Recognition of an Arthrobacter ASCH domain protein by an antibody Fv

The site on this ASCH domain-containing protein, from an unclassified Arthrobacter, is a mixed surface of helices and loops on which charged, polar and aliphatic groups lie close together. An antibody that covers it must displace water from all of them, and every polar group it buries needs a new partner to offset the loss.

Target sequence: MTYYTGSQAAAGQGGVLISIRTRFVRAILDGSKTFELRRKVPRHAAGLDIIVYSSGGDKAIVARAKVSEVATGTPEAIWNQFEIHLGVTRKEFDDYFLGAEVAHALKLENVTASQRPVPLTELRTDHGLEPPQSWRYLQADSYARLLATVNEDHSSH

Starting Fv: VH: QVQLVESGGGVVQPGRSLRLSCAASGFTFSSYFMHWVRQAPGKGLEWVAVILHGGIYPYYADSVKGRFTISRDNSKNTLYLQMNSLRAEDTAVYYCARNSGGRSVQSNYLAIWGQGTMVTVSS VL: DIQMTQSPSTLSASVGDRVTITCRASQSNKLMLAWYQQKPGKAPKLLIYKASTLQSGVPLRFSGSGSGTEFTLTISSLQPDDFATYYCQQNKFPLTFGQGTKVEIK

Folding the sequences together gives this model.
Amino acid sequence: MTYYTGSQAAAGQGGVLISIRTRFVRAILDGSKTFELRRKVPRHAAGLDIIVYSSGGDKAIVARAKVSEVATGTPEAIWNQFEIHLGVTRKEFDDYFLGAEVAHALKLENVTASQRPVPLTELRTDHGLEPPQSWRYLQADSYARLLATVNEDHSSH
Amino acid sequence: QVQLVESGGGVVQPGRSLRLSCAASGFTFSSYFMHWVRQAPGKGLEWVAVILHGGIYPYYADSVKGRFTISRDNSKNTLYLQMNSLRAEDTAVYYCARNSGGRSVQSNYLAIWGQGTMVTVSS
Amino acid sequence: DIQMTQSPSTLSASVGDRVTITCRASQSNKLMLAWYQQKPGKAPKLLIYKASTLQSGVPLRFSGSGSGTEFTLTISSLQPDDFATYYCQQNKFPLTFGQGTKVEIK
């Protein structure tokens, strides 16, 4: 089991837009799910800022978080270490990692709900972005613009 | 001054419905998670439900899940609790409360409370 | 769900006494407890949040401590205004309260 901690995110860097199914987003937002699972992760994922697109039901950006730690190991090692924090059943976990030799668990910290949902249509028309199948890098200026929308206060002018 | 005022309590028979309201003033209502907490006569506090500031992702205590619906109207600065299939054990003072952690989902503490509204469910 | 077990249920004390109330969580989940005071016929009043931070306007005789599964509220020298019922509350959804501790005049 290998752990990477977020010692590093340079100021002015971009971020990651990550797609997470709505029921898991609900668990992230209620605090019962503190680790997100992936077969593949961005290079240097520890320390990254992420913007969360809720796929399936919401079809909107609804939250942001920081990846403070990435644990990498076999699927069984990840399950044994983190099972109560994953927000998935053993069957769901096994189905997701079927045939995988490596699993990644991304620790989510500083989870913050967006001021309002940013719907898919707005993401497309105002930001020129498509939600990823899993995750995608955002360039620094695209990230900054999207983050400003995510933090927008309706009562502020 | 920050204020929460509950209304809609009363005496109802088991199996009936009641809708509570909570009028908010003195703050940007749409920026806060809002809660219902109840207290049966002579008993302790029981958390009932929360709704996030955008009106999405309601969460409920198991004791009310499927019977109660929390909602909000940000344009009216009003929180609601629709209570269906009421039971004697739902008899309580119902408080609305503002989450003081803002949009952080990991900081849930309640610094602002209403005065409560009494719901009595009896034959 | 995280259950909070509060003790004692009732506590008799005199003005000037040191009072300690304990809450124990059924599981550790990086909890940051809140403590409330409630007087008859009134809404609860927040005293402590994040286990040990005093709410604005709360007297310094109140303090909170603890981590993991065990947390305490301490009143260093009980005053007449402190006779009330006290509740702890854990911060994860679904929120749960301890069953309360009534502090009465001895």

Residues are numbered sequentially along each chain, without an antibody numbering scheme. All structures and outcomes here were computed predictions of the interface, and none was measured in a laboratory. Each round was compared with the parent sequence, the best design up to that point.

1. Heavy-chain Y59→W in CDR-H2 and R103→L in CDR-H3 were introduced together, and predicted affinity fell. The first mutation enlarged an aromatic ring, and the second exchanged a charged hydrogen-bond donor for a hydrocarbon. Neither the starting Fv nor the variant could be placed reliably on the target, so no contacts explained the difference. The starting Fv remained the parent sequence.

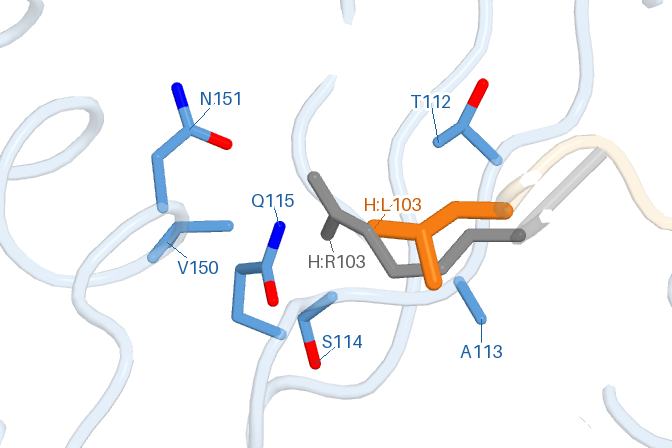
Heavy-chain R103→L with target T112 to Q115, V150 and N151, showing the old side chain in gray, the new one in orange and target residues in blue. These views use one predicted model apiece and draw its polar contacts as dashes; the description keeps to bonds found in a majority of the models.

2. Heavy-chain G54→N, in CDR-H2, was predicted to strengthen binding greatly. Where the glycine version had no dependable placement, the asparagine hydrogen-bonded to the backbone of target S114 and rested against P117. A short amide can satisfy an exposed peptide group with little loss of flexibility, which may have helped fix the antibody on this loop. The mutation was carried forward.

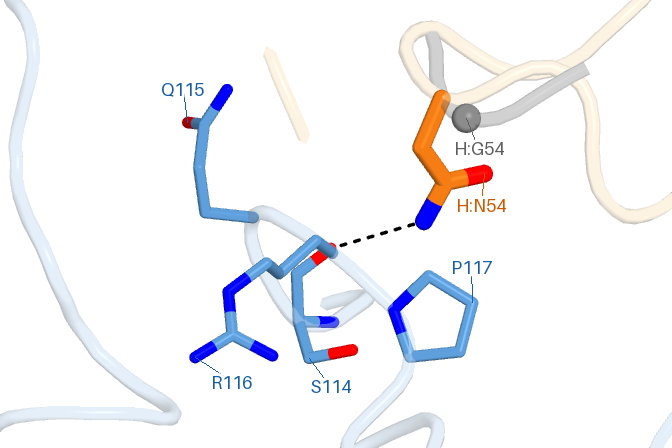
Heavy-chain G54→N with target S114, Q115, R116 and P117.

3. Heavy-chain S31→R in CDR-H1, paired with light-chain K92→R in CDR-L3, underperformed in silico. The serine had made no lasting contact, whereas heavy-chain R31 formed a salt bridge with target D153. Light-chain K92 had only grazed target D30 and G31, and the arginine merely extended that glancing contact to T34. The new ion pair was thus not enough to make the combination favorable, and neither mutation was kept.

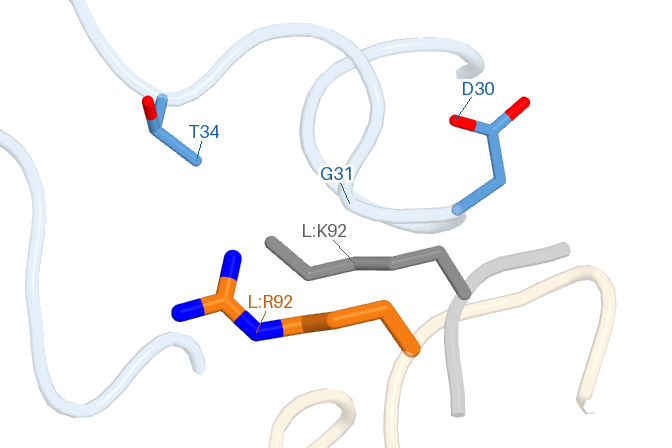
Light-chain K92→R with target D30, G31 and T34.

4. Heavy-chain S31→R alone left predicted affinity essentially unchanged and was not retained. The salt bridge to target D153 appeared again where serine had had no steady partner. An exposed ion pair often repays little more than the cost of desolvating and ordering its side chains, as may have happened here. By comparison, light-chain K92→R was the likelier cause of the decline in round 3.

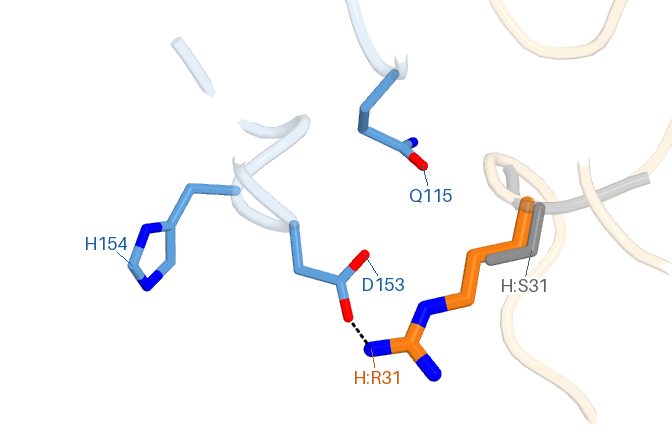
Heavy-chain S31→R with target Q115, D153 and H154.

5. With heavy-chain R103→G and light-chain F93→I, predicted binding was far weaker. In the parent sequence, heavy-chain R103 lay along target T112, A113 and Q115, hydrogen-bonding to the A113 backbone through both its main chain and its side chain. Light-chain F93, in CDR-L3, leaned on target D30 and shared a backbone hydrogen bond with it. The variant had no well-defined binding position and was discarded. Because two attachment points changed at once, this round alone could not apportion the loss.

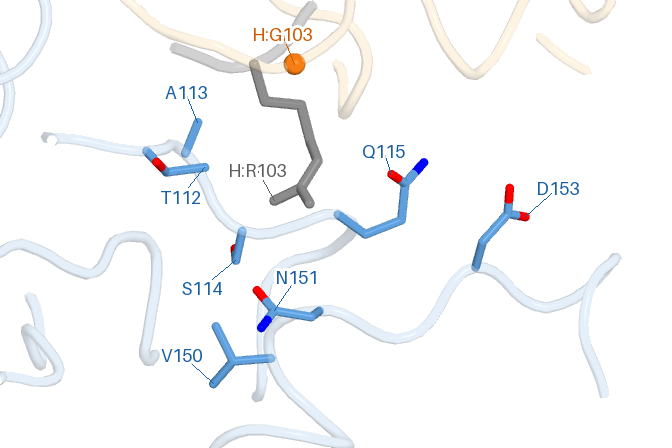
Heavy-chain R103→G with target T112 to Q115, V150, N151 and D153.

6. Heavy-chain S31→R combined with light-chain F93→I came out level with the parent sequence in the prediction. The isoleucine preserved both of the phenylalanine's interactions with target D30, and the arginine again reached D153. Elsewhere, light-chain K30 gained a salt bridge to target E109, while heavy-chain Y57 lost contact with V25. Neither mutation was adopted, but the tolerance of isoleucine pointed to heavy-chain R103→G as the main liability in round 5.

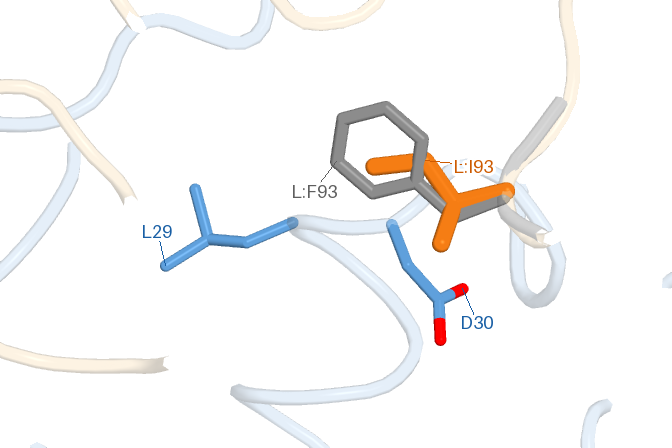
Light-chain F93→I with target L29 and D30.

7. Heavy-chain I56→Y, in CDR-H2, was predicted to weaken binding. Both side chains sat against target V62 and P117, and neighboring heavy-chain Y57 even gained contact with V62, so the contacts did not account for the decline. A compact aliphatic group may simply have suited these nonpolar residues better than a larger ring bearing a hydroxyl. Isoleucine stayed.

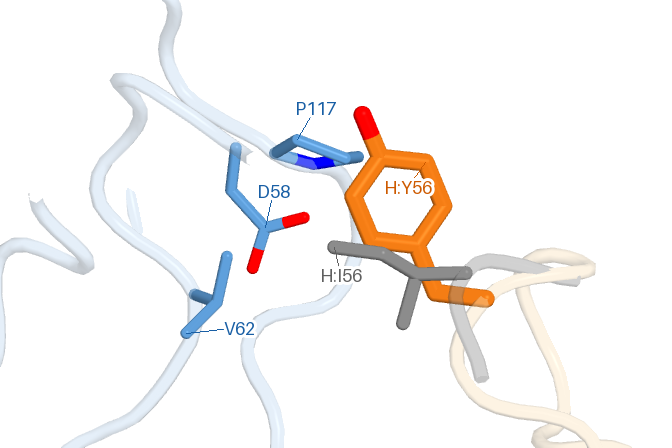
Heavy-chain I56→Y with target D58, V62 and P117.

8. The adjacent heavy-chain mutations R103→G and S104→R came out far behind in the prediction. Glycine kept the main-chain hydrogen bond to target A113 but gave up everything the arginine side chain had supplied. At position 104, serine had only brushed target V111, whereas arginine lay against N110 and hydrogen-bonded to it. Heavy-chain F33 also gained contact with target A113. These additions plausibly failed to replace the R103 side chain, although a penalty from R104 itself could not be excluded. Both mutations were dropped.

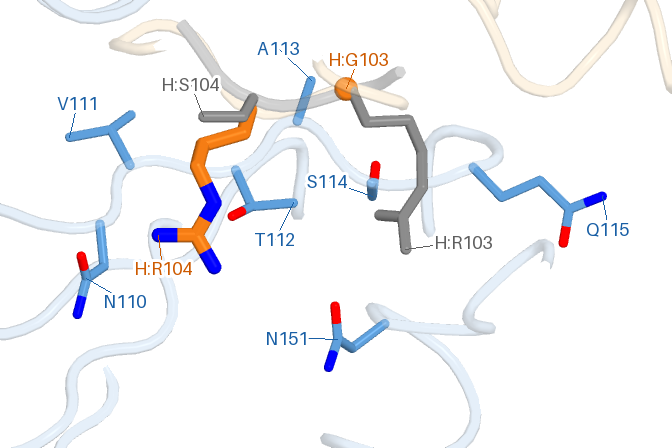
Heavy-chain R103→G and S104→R with target N110 to Q115 and N151.

9. After heavy-chain F27→Y and Y32→V, both in CDR-H1, predicted affinity fell sharply. Neither position touched the target consistently before or after, leaving no direct explanation at the interface. Aromatic residues here often support the shape of antibody loops, so an indirect structural effect was conceivable, though it could not be assigned to either mutation. The parent sequence stood.

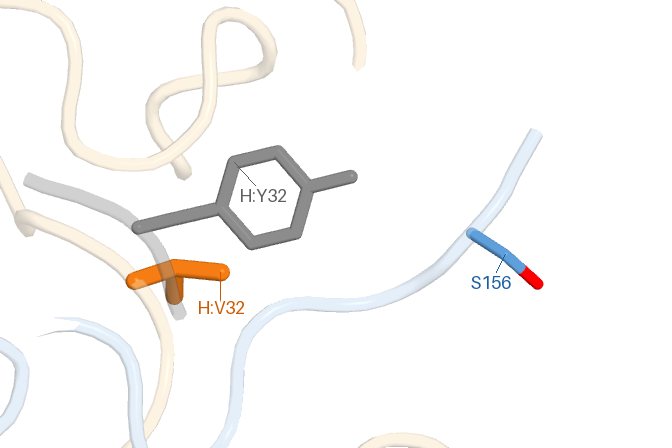
Heavy-chain Y32→V with target S156.

10. Heavy-chain H53→N in CDR-H2, together with S104→Q in CDR-H3, outperformed the parent sequence in silico by a wide margin. The asparagine retained the histidine's hydrogen bonds to the backbone of target S114 and Q115 while shedding its close packing with A113 and Q115. The glutamine skimmed target N110, V111 and T112, where serine had reached only V111. Around them, heavy-chain S30 and S31 gained hydrogen bonds to target Q115 and heavy-chain F33 met A113, although heavy-chain I56 parted from P117. The smaller residue at 53 may have let CDR-H1 settle closer to the target loop, but neither mutation was tested alone. Both entered the parent sequence.

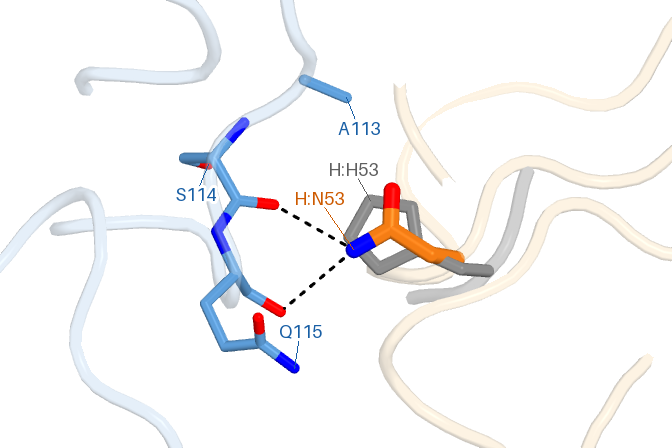
Heavy-chain H53→N with target A113, S114 and Q115.

11. Heavy-chain I56→S lowered predicted affinity. The isoleucine now rested on target D58 and V62, and serine maintained no contact in its place. Nearby, heavy-chain N54 lost its hydrogen bonds to target S114 and its contact with R116, suggesting that the isoleucine also braced CDR-H2. With both tyrosine and serine disfavored, a medium-sized nonpolar side chain appeared the better fit, and I56 was kept.

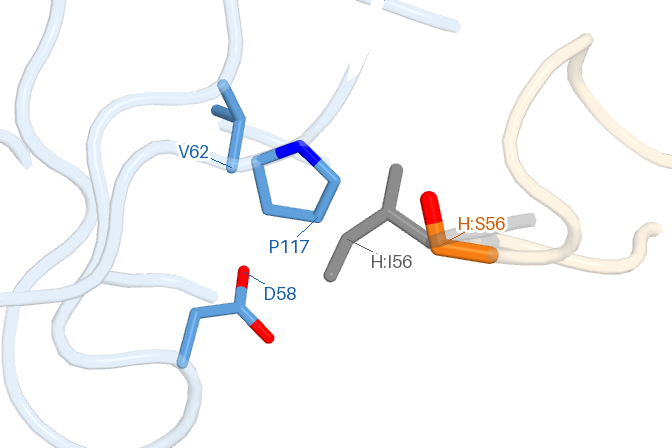
Heavy-chain I56→S with target D58, V62 and P117.

12. Heavy-chain R103→W was predicted to weaken binding severely. In the current parent sequence, the arginine lay across target T112 and A113 and hydrogen-bonded to the A113 backbone, Q115 and N151. With tryptophan, the antibody could no longer be positioned with confidence. A rigid indole offers bulk, but presumably could not reproduce the flexible reach and spread of donors that arginine provided, features also missing from leucine and glycine. Arginine was retained.

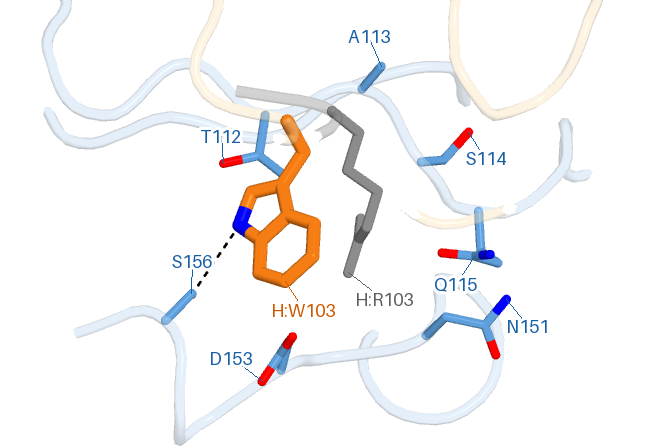
Heavy-chain R103→W with target T112 to Q115, N151, D153 and S156.

13. Heavy-chain V105→M, in CDR-H3, underperformed heavily in silico. Like valine, methionine touched target L29 and V111 and made a main-chain hydrogen bond with V111. The only contact lost was between heavy-chain Q106 and target G31, which hardly explained so large a decline. The short, β-branched valine may have favored the extended backbone needed for pairing, or fitted a space that methionine crowded. The mutation was set aside.

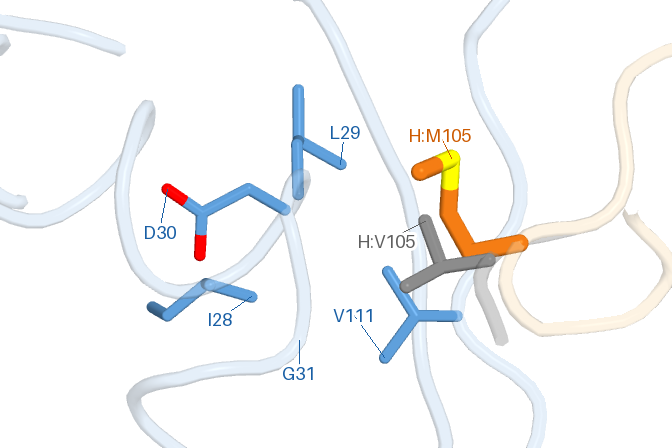
Heavy-chain V105→M with target I28 to G31 and V111.

14. Heavy-chain N54→G restored the starting residue, and predicted binding was weaker. The asparagine had hydrogen-bonded to both the backbone and side chain of target S114 and lain against R116 and P117, whereas glycine held none of these contacts. Heavy-chain I56 regained target P117 but left D58, and heavy-chain Y57 lost T22. The reversal supported the inference from round 2 that the amide helped locate CDR-H2, and N54 remained.

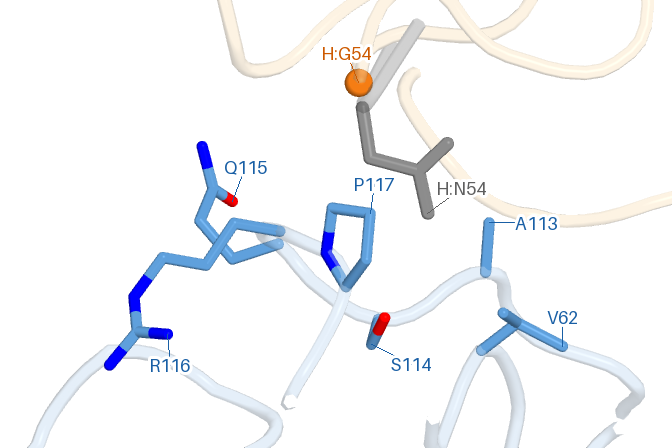
Heavy-chain N54→G with target V62 and A113 to P117.

The best design overall was that of round 10. It carried heavy-chain H53→N, G54→N and S104→Q, had a confidently modelled interface, and came out far ahead of the starting Fv in the prediction.

Final Fv: VH: QVQLVESGGGVVQPGRSLRLSCAASGFTFSSYFMHWVRQAPGKGLEWVAVILNNGIYPYYADSVKGRFTISRDNSKNTLYLQMNSLRAEDTAVYYCARNSGGRQVQSNYLAIWGQGTMVTVSS VL: DIQMTQSPSTLSASVGDRVTITCRASQSNKLMLAWYQQKPGKAPKLLIYKASTLQSGVPLRFSGSGSGTEFTLTISSLQPDDFATYYCQQNKFPLTFGQGTKVEIK

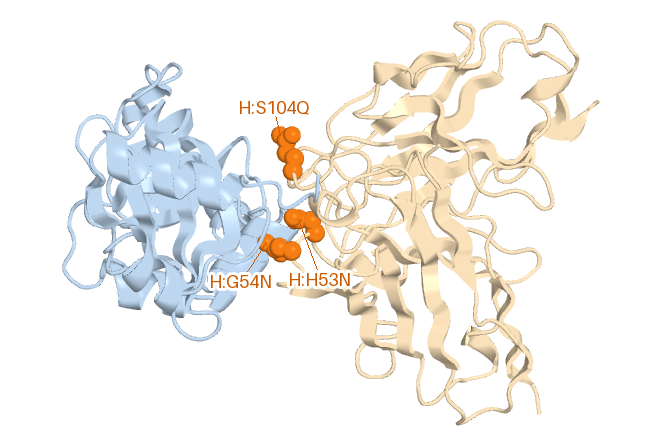
The whole final complex, with the target in pale blue, the antibody in pale orange and the side chains that differ from the start as orange spheres.

The predictions favored a binder that supplied hydrogen-bond partners along the target loop from V111 to P117, especially to its backbone. Heavy-chain R103 and V105 paired with the main chain of target A113 and V111, with arginine preferred at the first position and compact valine at the second. Short amides at heavy-chain 53 and 54 engaged target S114 and Q115, supported by heavy-chain S30 and S31. The benefit of N54 was seen in isolation, while N53 and Q104 were favored only as a pair.

Beside that loop, the favored design placed an aliphatic isoleucine at heavy-chain 56 against target D58 and V62. Heavy-chain Y57 and Y59 covered the target helix from T22 to D30, and light-chain 93 held D30 through its backbone, apparently accepting either phenylalanine or isoleucine.

The predictions argued against replacing heavy-chain R103, lengthening V105 to methionine, stripping the side chain from N54, or making I56 aromatic or small and polar. Changing heavy-chain F27 and Y32 together was also disfavored, as probably was arginine at light-chain 92. A peripheral salt bridge to target D153 brought no predicted gain; the improvements came with neutral amides placed along the target loop.